User: The target is an ImmA/IrrE family metallo-endopeptidase from Enterococcus.

Target sequence: MYNDEEAILEVLKLVKIHETADPYKLAKYCDYDIIETTLTDRTWGQMVRSNRCCTIFIDINLPEPIKKFVLAHELAHCRLHKGHSTPFYRNITSSTISKKEAQANVFALNLLLMSVEERATMTNFEIVNFLGLPEEFERFL

Starting binder: MSDIKKYAAFNGILQLFRMGVITAENAHKFVKKIKSELSDKQRIKLAEKLDKILSQNLSDLSEEEKEELTAEIFEEIKKIRKSR

All structures and binding effects here come from computation rather than measurement.

How does the binder fare with L14N?

Expert: The calculation disfavors it. L14, in the binder's first helix, rests against target F57, whereas the asparagine design cannot be placed reliably. Leucine's hydrophobic shape probably suits that aromatic neighbor better than a short polar amide.

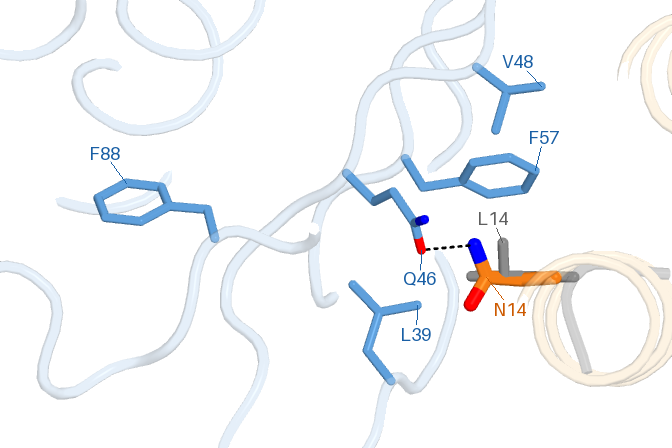
L14N near target Q46, V48 and F57, with the old side chain gray, the new one orange and target residues blue. Throughout, dashed lines are the polar contacts of just the one model drawn; the text goes by what most predictions agree on, which may be fewer bonds.

User: What about D3S with V31T?

Expert: This design is less likely to bind, by the model, and its position is uncertain. Binder D3, in a loop, has no consistent partner, while V31 in the second helix meets target I35 and F57. A hydroxyl may be unwelcome on that oily patch, but neither replacement is tested alone.

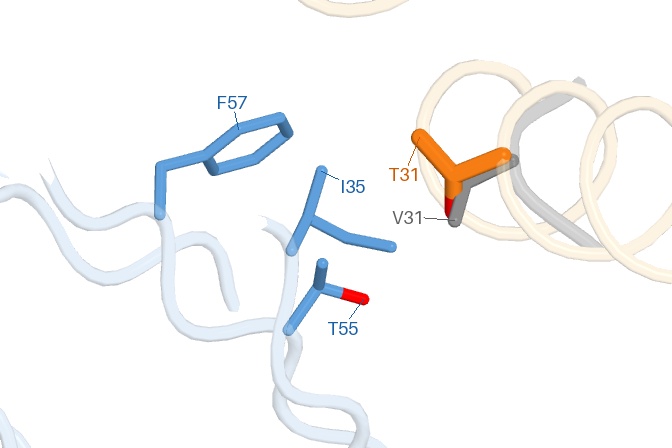
V31T beside target I35, T55 and F57.

User: And R18N?

Expert: It is strongly favored by the calculation and becomes the parent sequence for the next comparison. R18, in the first helix, only grazes target T40, Q46, P87 and Y89. N18 hydrogen-bonds to Q46, and binder L14 now packs against Q46 too. The shorter amide seems well placed to pair with that glutamine.

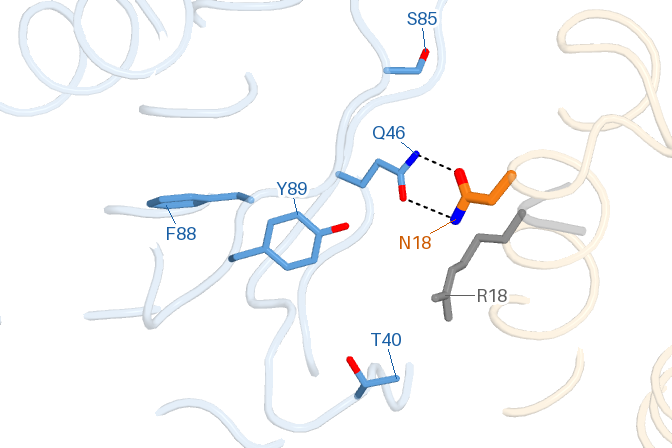
R18N with target T40, Q46 and Y89.

User: What do F10K and N11L do together?

Expert: They make binding far less likely, by the model. In the parent sequence's first helix, F10 covers target I35 and T37, while N11 touches T37 and T38 and makes a backbone hydrogen bond with T37. The new design has no dependable placement. Charge on a hydrophobic surface, loss of a polar side chain, or both could be responsible.

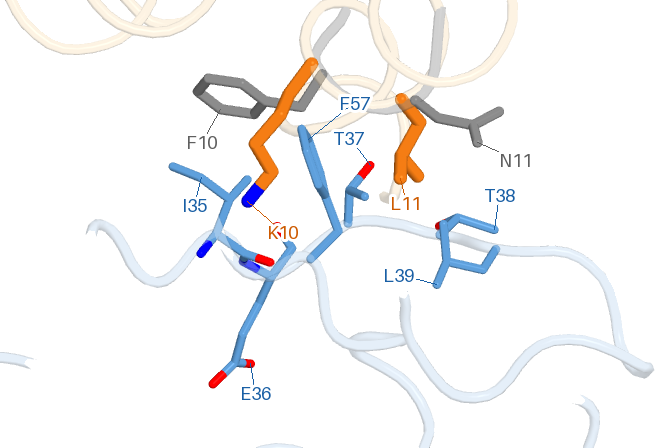
F10K and N11L laid onto the parent sequence's pose, near target I35, T37 and T38.

User: How about I4W with H28W?

Expert: The calculation strongly disfavors the pair. Binder I4 lies against target I60, and H28, in the second helix, hydrogen-bonds to target T55 and the backbone of V48, S50 and C53. With the tryptophans, the binder sits differently: W4 meets target C53 and W28 has no stable contact. One or both rings may be too bulky for the original arrangement.

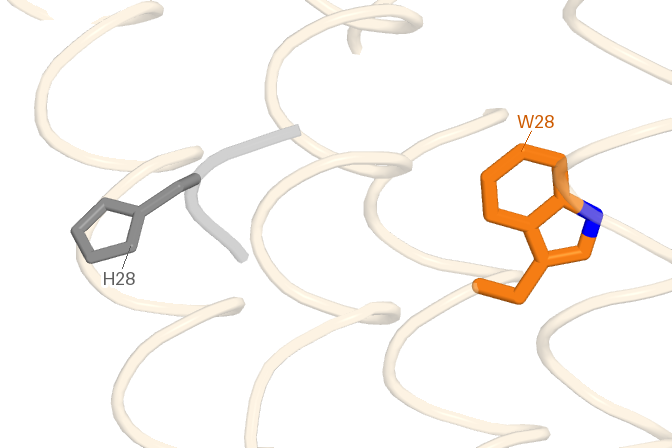
H28W with the old binder laid onto the new pose, where no target residue is near enough to draw.

User: What happens with I4L?

Expert: This design is more likely to bind, by the model, and is the new parent sequence. Both side chains, at the start of the first helix, touch target I60, so the contacts do not explain the gain.

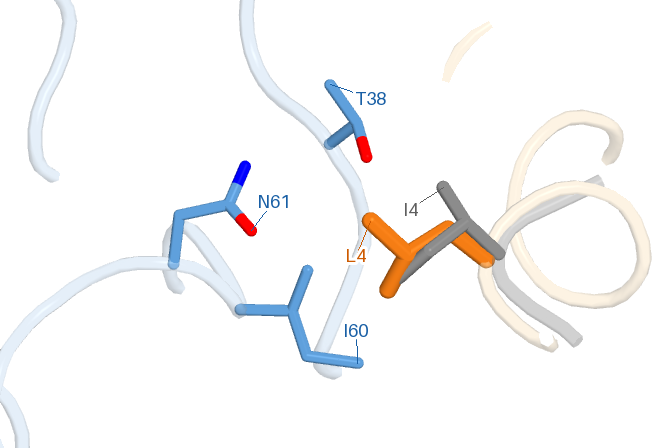
I4L near target T38, I60 and N61.

User: And L14K?

Expert: It is strongly disfavored by the calculation. Lysine keeps leucine's contacts with target Q46 and F57, and adds packing on L39, a salt bridge to D41 and a hydrogen bond to Q46. These additions may not repay the cost of partly burying a charge where leucine fits.

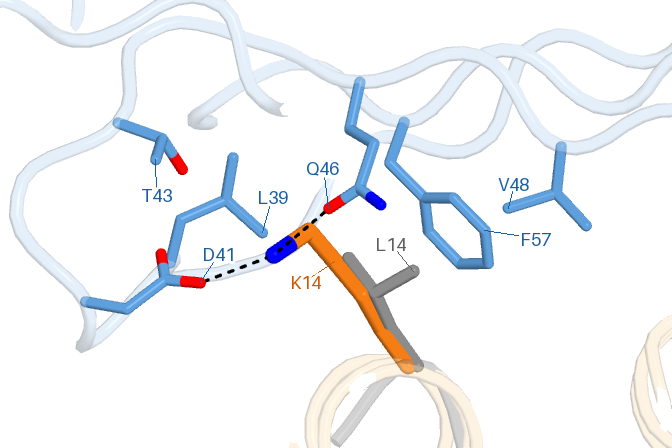
L14K among target L39, D41, Q46 and F57.

User: What about Q15K with V31T?

Expert: By the model, binding becomes much less likely. Binder Q15 only brushes target T40, and K15 finds no regular partner. T31 keeps valine's contact with target F57 but loses I35, while binder H28 loses its hold on target V48 and the S50 backbone. Both designs containing V31T are disfavored, which suggests a preference for valine without isolating it.

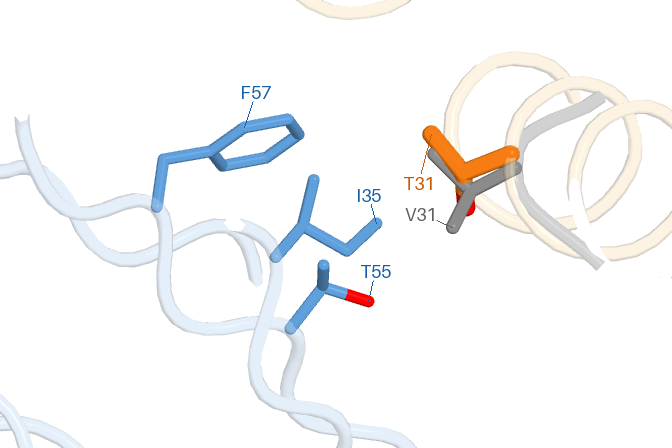
V31T with target I35, T55 and F57.

User: How do F10Y and H28R fare?

Expert: The calculation favors them, and both enter the parent sequence. Y10 preserves the aromatic packing on target I35 and T37. R28 gives up histidine's hydrogen bonds to the target backbone at V48 and C53, keeps those to the S50 backbone and T55, and adds one to the S50 side chain, along with packing on R49. Binder K35 loses contact with target I35. Arginine's flexible reach may suit these strands, although the credit belongs to the pair.

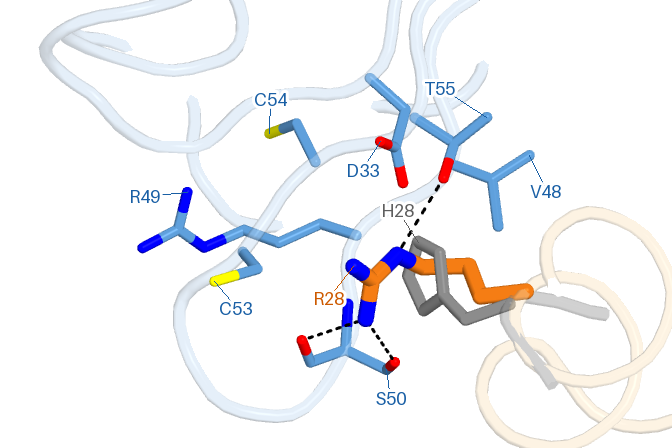
H28R beside target V48, R49, S50, C53 and T55.

User: What if L4I restores the isoleucine?

Expert: The calculation shows no clear preference, so L4 stays. Leucine rests on target I60, while isoleucine now merely skims T38 and N61. Leucine's earlier advantage may depend on the surrounding sequence.

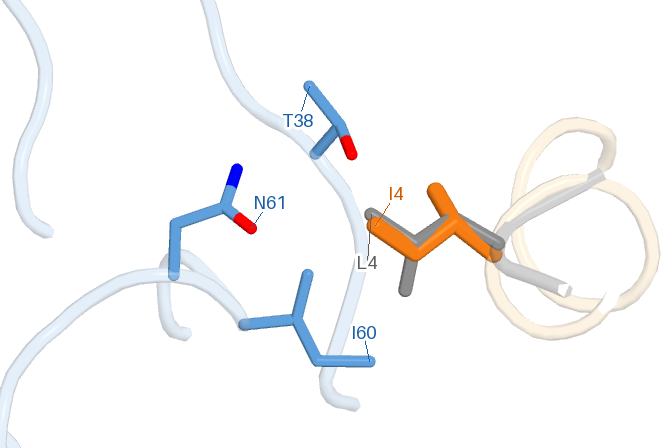
L4I near target T38, I60 and N61.

User: And Y7S?

Expert: It is about as likely to bind, by the model, and the parent sequence keeps Y7. Serine at this first-helix position loses the ring's contact with target I60 but retains the packing and backbone hydrogen bond with T37. The ring appears dispensable.

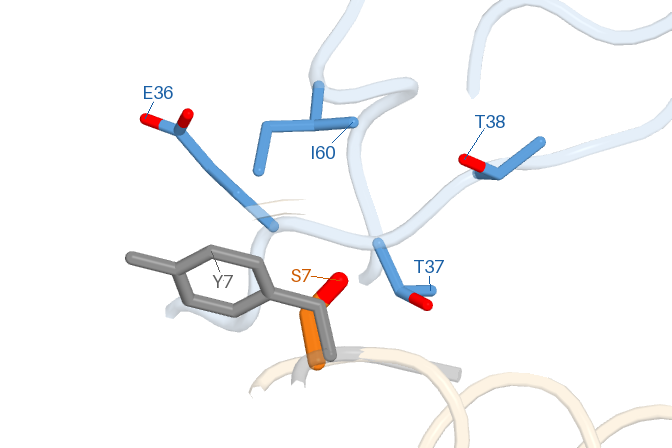
Y7S beside target T37 and I60.

User: What does Y10K do?

Expert: The calculation strongly disfavors it. Tyrosine lies across target I35 and T37, while the lysine design has no reliable placement. This time lysine is tested alone, supporting the inference that this surface prefers an aromatic ring to a charged chain.

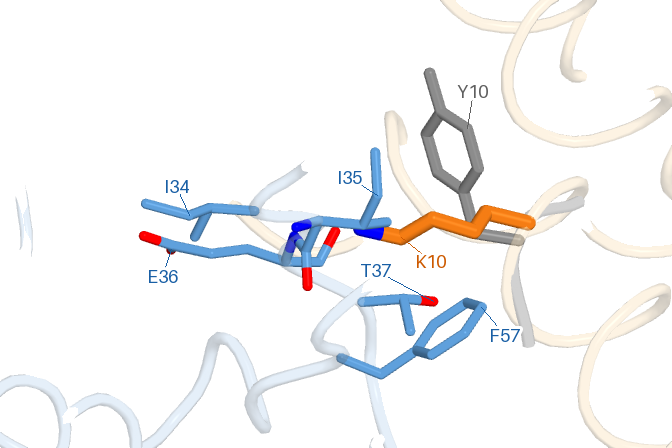
Y10K laid onto the parent sequence's pose, near target I35, T37 and F57.

User: How about F17A?

Expert: That design is far less likely to bind, by the model. F17 reaches from the first helix to target V48 and S85, and alanine holds neither. Binder Y7, L14 and R28 also lose packing on target T37, Q46 and V48, respectively, although binder N11 gains a hydrogen bond to the target's T38 backbone. The ring probably helps seat the wider interface.

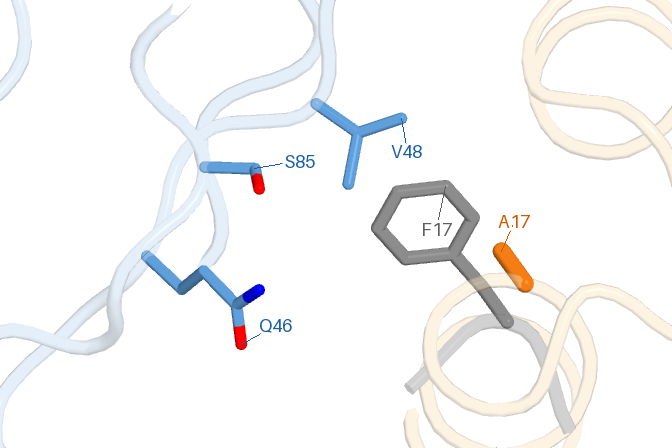
F17A with target Q46, V48 and S85.

User: What about Y10F with L14W?

Expert: Together they are strongly disfavored by the calculation. F10 touches target I35 and T37 as tyrosine does. W14 keeps target F57, trades packing on Q46 for a hydrogen bond, and reaches L39, T40 and T43, with further contacts appearing elsewhere. The contacts do not explain the decline. Tryptophan's bulk is a plausible cause, since earlier parent sequences accommodate F10, but its effect is not isolated.

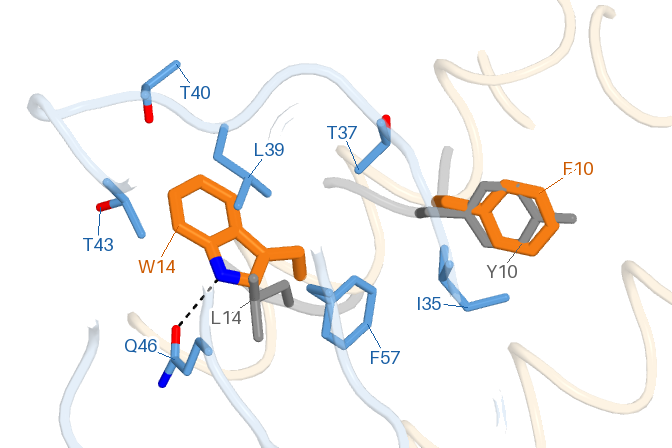
L14W and Y10F among target I35, T37, L39, Q46 and F57.

User: And Y7G?

Expert: Binding is less likely, by the model. Glycine keeps the backbone hydrogen bond with target T37 but loses tyrosine's packing on T37 and I60. Binder L4 also parts from target I60, and binder N11 from T37. Since serine is tolerated, the cause may be glycine's missing side chain or its tendency to loosen helices.

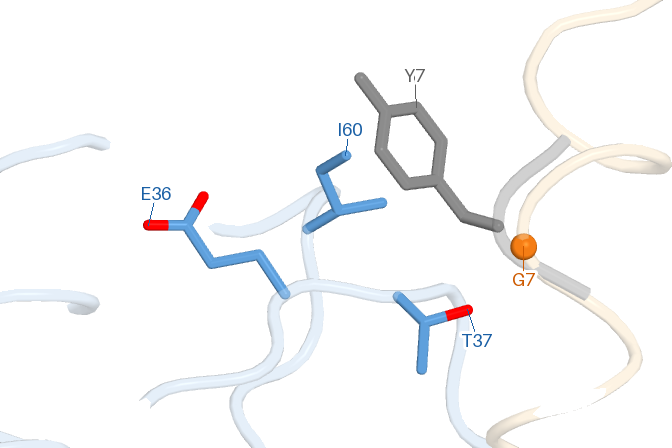
Y7G near target E36, T37 and I60.

User: What happens with L14F?

Expert: The calculation disfavors it. Phenylalanine retains leucine's contacts with target Q46 and F57 and adds L39. Being hydrophobic is apparently not enough here, and leucine's size and shape may matter too.

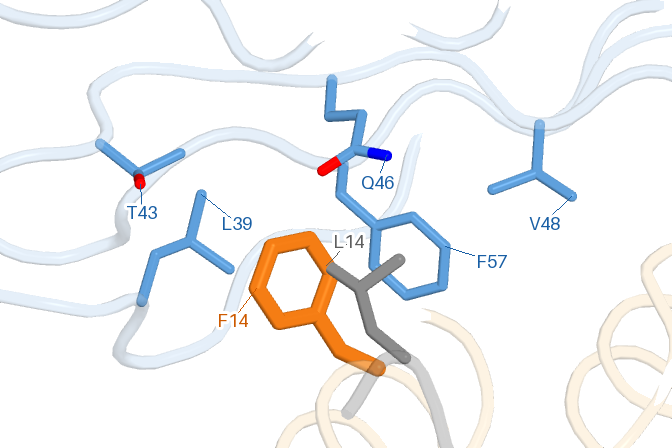
L14F among target L39, Q46 and F57.

User: Which design comes out best overall?

Expert: The one carrying I4L, F10Y, R18N and H28R. By the model, it is far more likely to bind than the starting binder, and its interface is predicted with confidence.

Its sequence: MSDLKKYAAYNGILQLFNMGVITAENARKFVKKIKSELSDKQRIKLAEKLDKILSQNLSDLSEEEKEELTAEIFEEIKKIRKSR

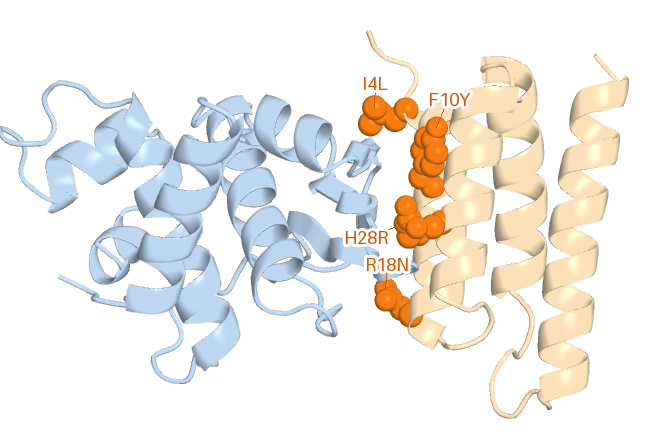
The whole final complex, with the target pale blue, the binder pale orange and side chains that differ from the start as orange spheres.

User: What does this target want from a binder?

Expert: The predictions favor two helices laying hydrophobic side chains on the target's strands at I35, V48 and F57, with hydrogen bonds alongside. In the binder's first helix, that means an aromatic ring at 10, leucine at 14, phenylalanine at 17 and a short amide at 18 to pair with target Q46. Binder N11 holds target T37, though it is never replaced alone. Position 7 accepts tyrosine or serine, and at 4 leucine matches or beats isoleucine.

In the second helix, the favored design has arginine at 28 bonding to target S50 and T55, valine at 31 against I35 and F57, and lysine at 32, never varied, in a salt bridge with target D33.

The predictions argue against lysine at binder position 10, polar, charged or bulkier side chains at 14, alanine at 17 and glycine at 7. Threonine at 31 and tryptophan at 4 or 28 are suspect from paired replacements only. Extra contacts alone do not ensure better predicted binding.